Biochemist: The target is a reactive intermediate/imine deaminase from a Marinimicrobia bacterium, with this sequence: MKRPLSNKTNIPLGPYSQYICSDNYVFTSGQIGINPSSGKLINNNFDDQLLQILENISKLLEESGSSFNKIIKITIYLTDLSNFNELNSILSMFYENKDFDNLPARSTVQVSRLPKDALIEIDVVAKL

The starting nanobody is: EVQLVESGGGLVQAGGSLRLSCVASGIGFDMKFMAWYRQPPGNERDWVATIYSDFEFAADSVKGRFTVSRDNAKNTLYLQMNSLEPEDTATYYCWDSDTKIWGQGTLVTVSS

The predicted pose of the binder on its target:
């Protein structure tokens, strides 16, 4: 079981791993828009938090030997579902046209509150 | 007004290199979240690479061959294209997240 930490990804906020590799899959922990350099939320802007999360996930996947385009499942937690269309708009910008036949399975839900009062949290499962 | 102007396109033989530039002008953007797209002749516009802050996301079709960078002092986004192939022939566009504006494009033709 591969256990990752690097100086380019966030330190866990509690007793968990940032990702676990098992049976040719990578499972990430939930990621919020924490700037790895400061250890704090990037800001209170939804787009900036989402983009910071995508950067953090991409770094974790690359460290594990995977990549963003190998994601097969995305779970998204929002504190406000009114951001649903903006979420979709940004996510669509990271796929080539040929990949739209193989988009990840996805759940998107609204929750009452996230750690650090984040606006969005995402975890993924990817193939190695 | 905000404008994005691409340049650096041209005719190049397979295996060659080109560097594209996208110069941004106007008020109200910081170049933090920008992207390159390309439109092959007769096809739809397709994603090439994105830069957010200092992090680059690249499409699998160009990963390892194309690199995005930016120079904030010159308000310029770059796309370094190496090991070009005929399938890279397209009009290349830059795009800015803050303004949602596209450039007018620069044509790259890769001949075999």
């Amino acid at each position: 079981m591969k256990r990752p930490l690097s100086n380019k990804t966030n330190i866990p906020l509690g007793p968990y791993s940032q990702y676990i590799c098992s049976d040719n899959y990578v499972f990430t922990s939930g990621q919020i828009g924490i700037n790895p350099s400061s250890g704090k939320l990037i800001n209170n802007n939804f787009d900036d938090q989402l983009l910071q999360i995508l950067e953090n996930i991409s770094k974790l996947l690359e460290e594990s030997g995977s990549s963003f385009n190998k994601i097969i499942k995305i779970t998204i937690y929002l504190t406000d579902l009114s951001n649903f269309n903006e979420l979709n708009s940004i996510l669509s910008m990271f796929y080539e046209n040929k990949d739209f036949d193989n988009l990840p399975a996805r759940s998107t839900v609204q929750v009452s509150r996230l750690p650090k009062d984040a606006l969005i949290e995402i975890d993924v499962v990817a193939k190695l | 007004e905000v404008q994005l102007v691409e340049s650096g396109g041209g005719l190049v033989q397979a295996g060659g290199s080109l560097r594209l530039s996208c110069v941004a002008s106007g008020i109200g953007f910081d170049m933090k979240f920008m992207a390159w797209y390309r439109q092959p002749p007769g096809n739809e516009r397709d994603w090439v690479a994105t830069i957010y802050s200092d992090f680059e996301f690249a499409a699998d079709s160009v990963k390892g061959r194309f690199t995005v960078s930016r120079d904030n002092a010159k308000n310029t986004l770059y796309l370094q294209m190496n090991s070009l192939e005929p399938e890279d022939t397209a009009t290349y566009y830059c795009w800015d997240s803050d303004t949602k504006i596209w450039g007018q494009g620069t044509l790259v033709t890769v001949s075999s």

Structural biologist: Every structure and binding effect here is a computed best guess, not a measurement.

Biochemist: Numbering the nanobody sequentially, Lys32 in CDR1 grazes the target's Asp48, and Lys100 in CDR3 has no steady contact. What does K32Y+K100N do to the interaction?

Structural biologist: It loosens it greatly in the prediction, leaving no reliable pose. Losing two positive charges near an acidic surface may hurt, but neither change can be blamed individually.

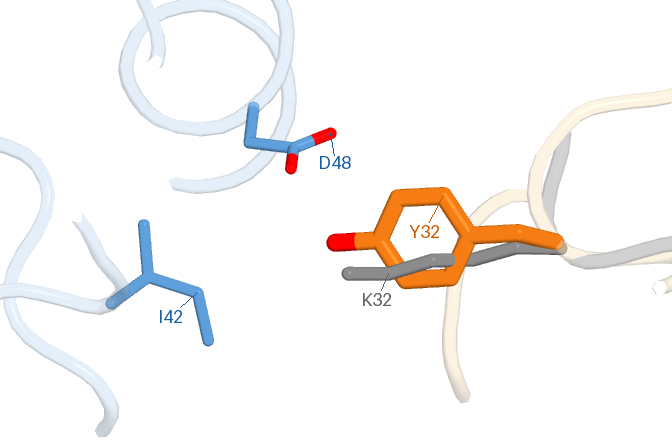
K32Y near the target's Ile42 and Asp48, with the old side chain gray, the new one orange and target residues blue. Throughout, dashed lines are the polar contacts of just the one model drawn; a bond that most other predictions lack is treated as absent in the text.

Biochemist: The binder's Phe55, in CDR2, lies against the target's Glu55, Ser58 and Lys59, and its Trp95, in CDR3, against Met93. What is the net effect of F55W+W95Y?

Structural biologist: A large predicted loss, with no dependable placement. Both positions stay aromatic, so ring size or shape may matter at one or both.

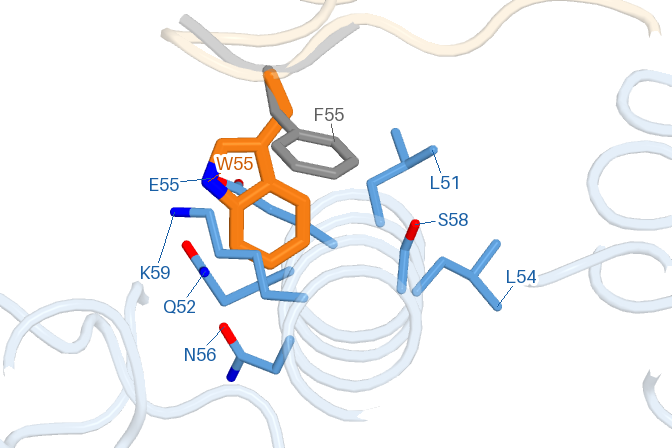
F55W beside the target's Glu55, Ser58 and Lys59.

Biochemist: Suppose K32T+K100V replaces the lysine near the target's Asp48 and the free one in CDR3. What happens?

Structural biologist: Binding would probably weaken sharply, and the model finds no convincing pose. Smaller neutral side chains fail to substitute, though the lysines' sparse contacts don't explain why.

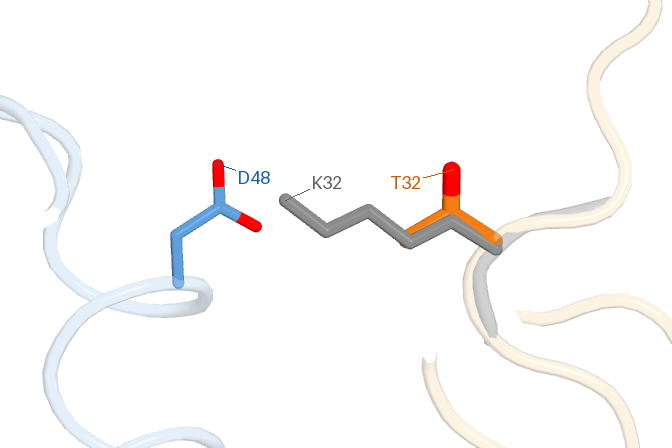
K32T near the target's Asp48.

Biochemist: Next to the binder's Phe55, Phe57 rests on the target's Leu54, Ser58 and Phe94. Does F55V+F57M make a stronger partner?

Structural biologist: No, a much weaker one is predicted, without a trustworthy pose. Removing both rings probably takes too much packing surface from CDR2.

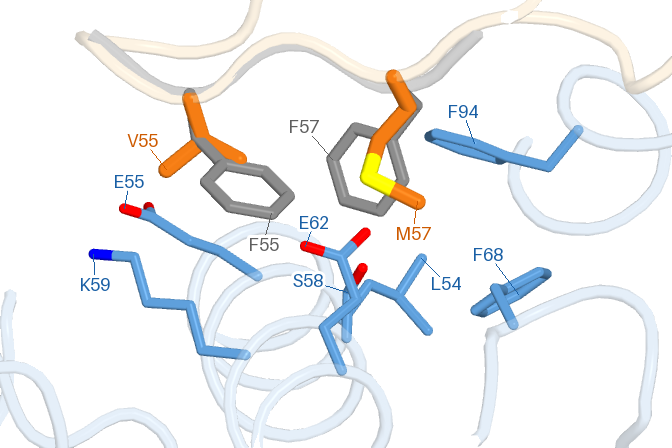
F55V+F57M among the target's Leu54, Glu55, Ser58, Lys59 and Phe94.

Biochemist: I need something at least as good as the current lead. Does F57L alone, replacing that ring on the target's Leu54, Ser58 and Phe94, clear the bar?

Structural biologist: Yes, it roughly matches it in the prediction, though the starting design stays the lead. Leucine keeps the target's Phe94 and reaches Phe68, so this hydrophobic spot apparently needs no ring.

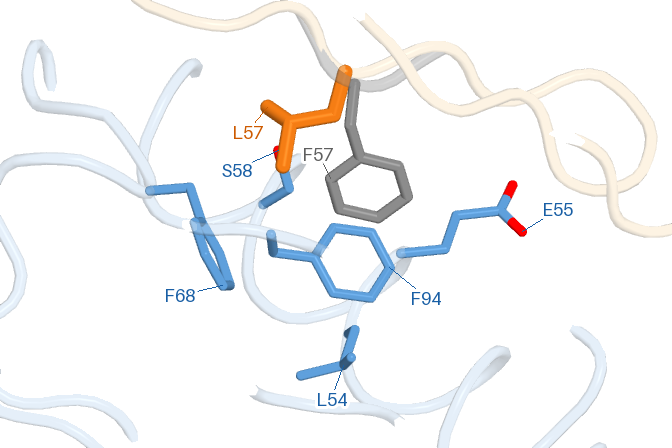
F57L near the target's Leu54, Ser58, Phe68 and Phe94.

Biochemist: In CDR1, Phe33 contacts the target's Leu51, Met93 and Phe94. In CDR2, Tyr52 touches Leu51 and hydrogen-bonds to the Asp48 backbone. Does F33L+Y52R do anything?

Structural biologist: Not really; it's predicted to be neutral, so we don't keep it. Leu33 loses the target's Phe94, while Arg52 stays on Leu51 and forms a salt bridge with Asp48. A loss and a gain may be cancelling.

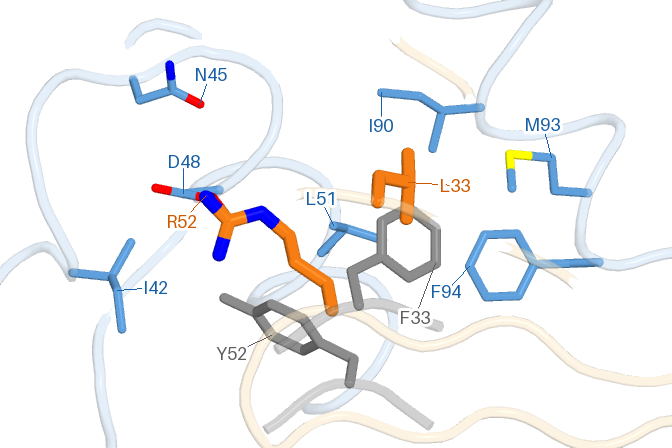
F33L+Y52R near the target's Asp48, Leu51, Met93 and Phe94.

Biochemist: What does K32N alone do, given that the lysine only brushes the target's Asp48?

Structural biologist: It loosens the modelled interaction. Asn32 finds no lasting partner, and nearby contacts reshuffle, with the binder's Phe33 leaving the target's Leu51. Lysine may help through longer-range attraction or by shaping its loop.

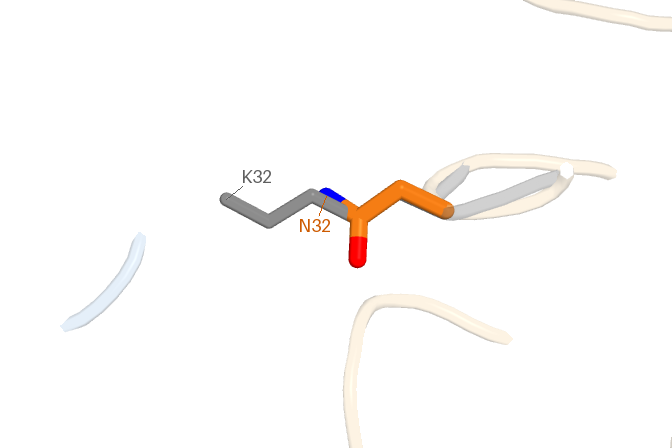
K32N, with no target residue close enough to draw.

Biochemist: And the net effect of F57D+K100R, changing the ring on the target's Leu54, Ser58 and Phe94 along with the unpaired CDR3 lysine?

Structural biologist: A heavy computed loss, with no credible pose. Arginine preserves the charge, so I suspect the aspartate, which would be costly to bury in a hydrophobic patch, but the changes aren't separated.

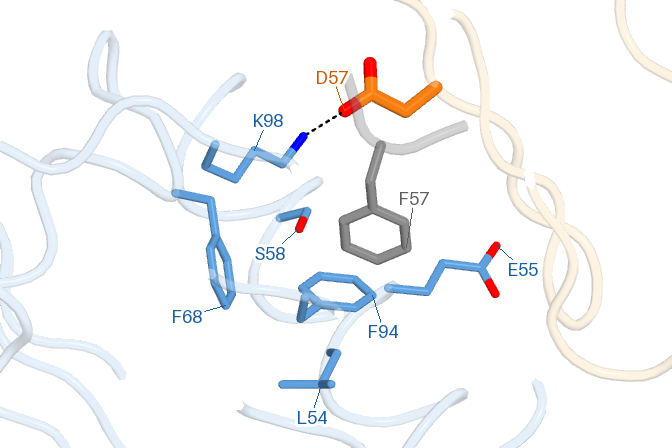
F57D near the target's Leu54, Phe68 and Phe94.

Biochemist: Suppose we introduce K32P, again at the lysine skimming the target's Asp48?

Structural biologist: Binding is expected to weaken. Proline makes no steady contact, and the binder's Phe55 leaves the target's Lys59, as it did with asparagine. That shared result suggests the missing lysine matters more than proline's rigidity.

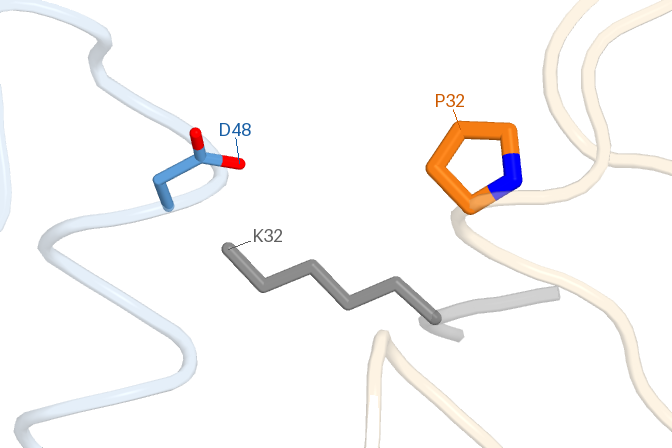
K32P near the target's Asp48.

Biochemist: Ser97 in CDR3 has no stable contact, while Phe57 still sits on the target's Leu54, Ser58 and Phe94. Does F57L+S97F give a stronger partner?

Structural biologist: Yes, a stronger one by prediction, and it becomes the current lead. Leu57 meets the target's Phe68 and Phe94, and Phe97 settles against Ile90 and Met93. Since F57L alone was neutral, the gain probably comes from the new ring covering hydrophobic surface.

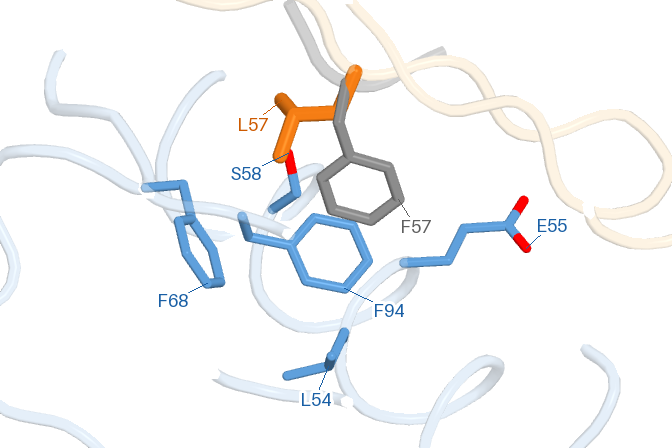
F57L near the target's Leu54, Phe68 and Phe94.

Biochemist: The binder's Phe33 now touches the target's Leu51 and Met93. Does adding F33Y at least match the current lead?

Structural biologist: Yes, it's predicted to surpass it, so we carry it forward. Tyr33 keeps the target's Leu51 and hydrogen-bonds to Glu55. The pose shifts, and framework Tyr37 replaces Trp47 in bonding to the target's Met93 backbone. Tyrosine seems suited to this boundary between hydrophobic and charged surface.

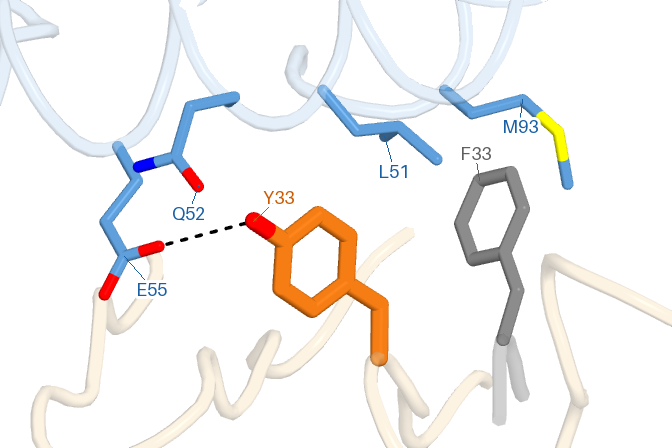
F33Y beside the target's Leu51, Gln52, Glu55 and Met93.

Biochemist: The binder's Lys32 now grazes the target's Ile42 and Gln52. Does K32R affect binding at all?

Structural biologist: Yes, it weakens predicted binding greatly. Arg32 gains a salt bridge with the target's Asp48, but the binder's Tyr37 loses packing on Met93, and Tyr52 and Phe97 leave Phe94. The bridge may pull the binder off its hydrophobic seat. Positive charge alone is apparently not enough here.

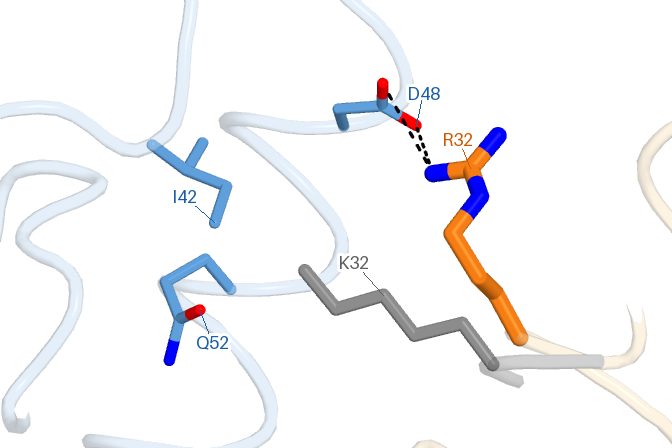
K32R near the target's Ile42, Asp48 and Gln52.

Biochemist: Ser53 in CDR2 hydrogen-bonds to the target's Glu55. What does S53L do to the interaction?

Structural biologist: It loosens it severely in the model. Leucine has no steady contact, and the binder's Tyr33 also loses its bond to Glu55, so a polar network seems to unravel. The binder's Lys32 pairs with the target's Asp48, another case of that bridge accompanying a loss.

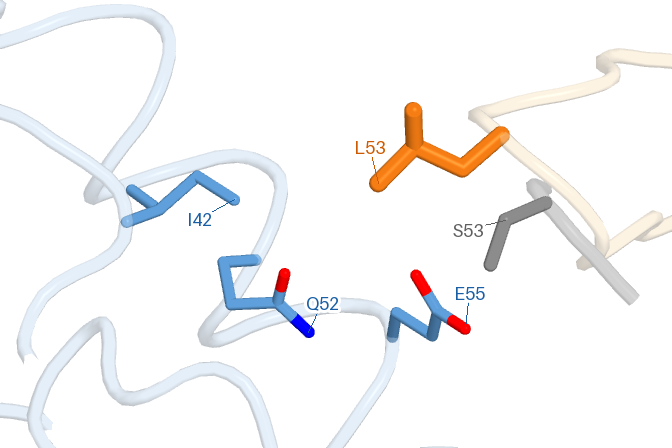
S53L near the target's Ile42, Gln52 and Glu55.

Biochemist: Asp54 in CDR2 forms a salt bridge with the target's Lys59 but sits near Glu55, and Leu57 touches Phe68. What is the net effect of D54K+L57M?

Structural biologist: A large predicted loss, and no pose to rely on. The new lysine could be repelled by the target's Lys59, or flexible methionine could pack poorly; this mutant can't tell us which.

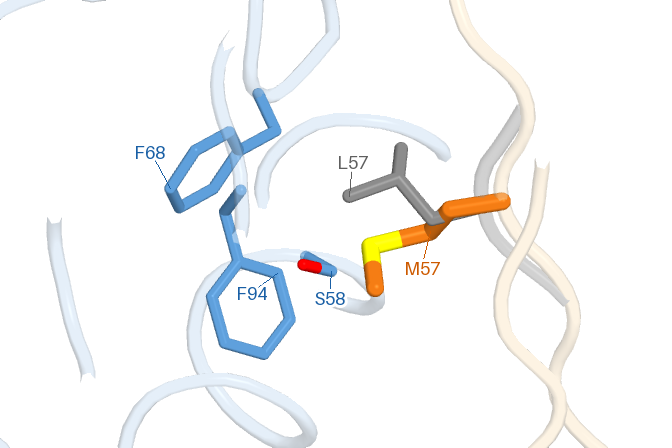
L57M near the target's Ser58, Phe68 and Phe94.

Biochemist: The binder's Tyr52 now lies on the target's Leu54, Glu55 and Phe94, and its Lys100 forms salt bridges with Asp47 and Glu86. Suppose we make Y52L+K100N?

Structural biologist: Binding would probably drop steeply, and the placement becomes uncertain. Asparagine can't make those salt bridges and leucine offers less surface than tyrosine, so either could be responsible.

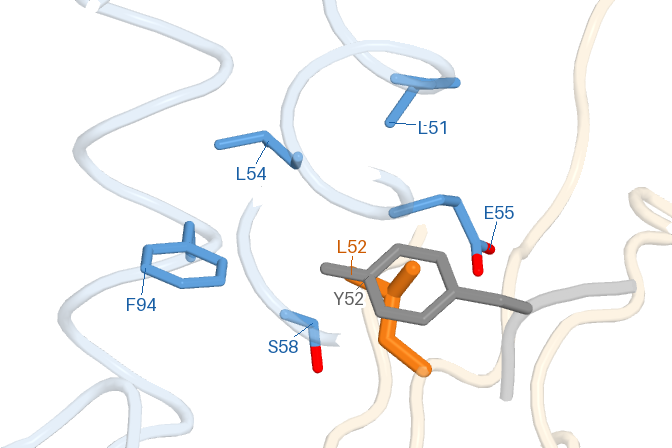
Y52L near the target's Leu54, Glu55 and Phe94.

Biochemist: Does Y52R alone, replacing that ring on the target's Leu54, Glu55 and Phe94, give a stronger partner?

Structural biologist: Yes, it's predicted to be stronger and becomes the current lead. Arg52 forms a salt bridge with the target's Glu55 and a hydrogen bond to Gln52, apparently outweighing the lost Ser53 and Asp54 contacts in CDR2. When it came with F33L it reached the target's Asp48 instead, so its value probably depends on its neighbours and the pose.

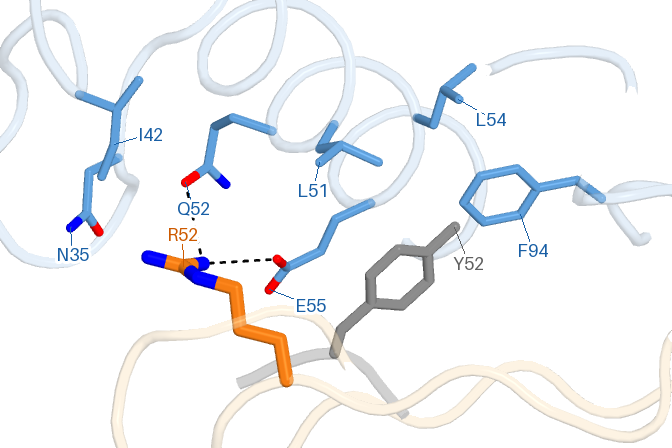
Y52R near the target's Gln52, Leu54, Glu55 and Phe94.

Biochemist: The binder's Phe55 lies along the target's Glu55, Ser58 and Lys59, and its Lys100 still pairs with Asp47 and Glu86. Does F55N+K100Q at least equal the current lead?

Structural biologist: No, it falls far short in the prediction. The pose shifts: Asn55 moves to the target's Leu51 and Gln52, Gln100 has no steady partner, and the binder's Tyr33 and Tyr37 lose their hydrogen bonds. Ring and charge may both hold the binder in place, but they were removed together.

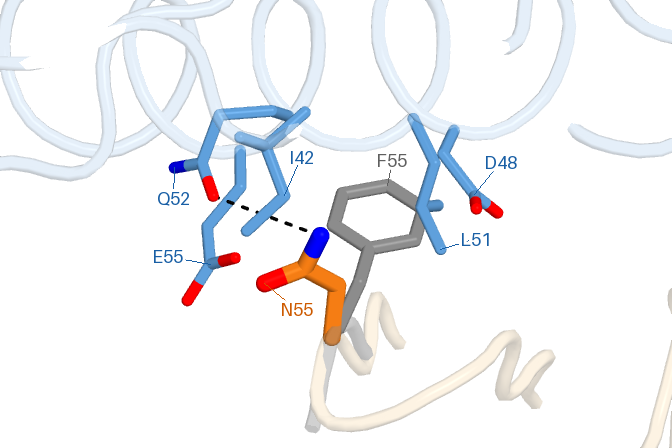
F55N near the target's Leu51, Gln52 and Glu55.

Biochemist: Which design is best overall?

Structural biologist: The one carrying F33Y+Y52R+F57L+S97F, predicted to bind far better than the start, with a confidently modelled interface. Its sequence is: EVQLVESGGGLVQAGGSLRLSCVASGIGFDMKYMAWYRQPPGNERDWVATIRSDFELAADSVKGRFTVSRDNAKNTLYLQMNSLEPEDTATYYCWDFDTKIWGQGTLVTVSS

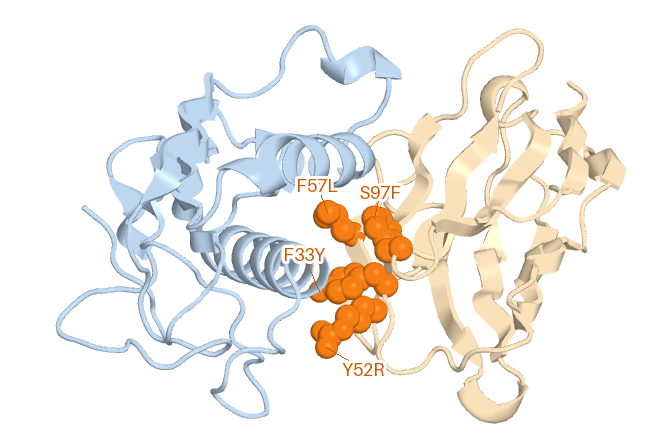
The final complex, with the target pale blue, the binder pale orange and the changed side chains as orange spheres.

Biochemist: What does this target want from a binder?

Structural biologist: The predictions favor hydrophobic cover for the target's Leu51, Phe68, Met93 and Phe94. The binder supplies it with Phe97, Trp95, leucine or phenylalanine at 57, and framework Tyr37, Trp47 and Trp102, while Phe55 lies along the neighbouring helix. Framework Arg45, Asp46, Asp60 and Ser61 add hydrogen bonds to the target's Asn69, Glu96 and Asn97, though they were never varied.

At the acidic rim, they favor well-placed donors and positive charges on the binder: Tyr33 and Arg52 for the target's Glu55, and Lys100 for Asp47 and Glu86.

They argue against replacing the binder's Lys32, even with arginine, and against leucine at 53. Changing Phe55 or Lys100, or putting a charge at 57, also looks risky, although those changes only came in pairs. A new salt bridge appears to help only when the hydrophobic core stays seated.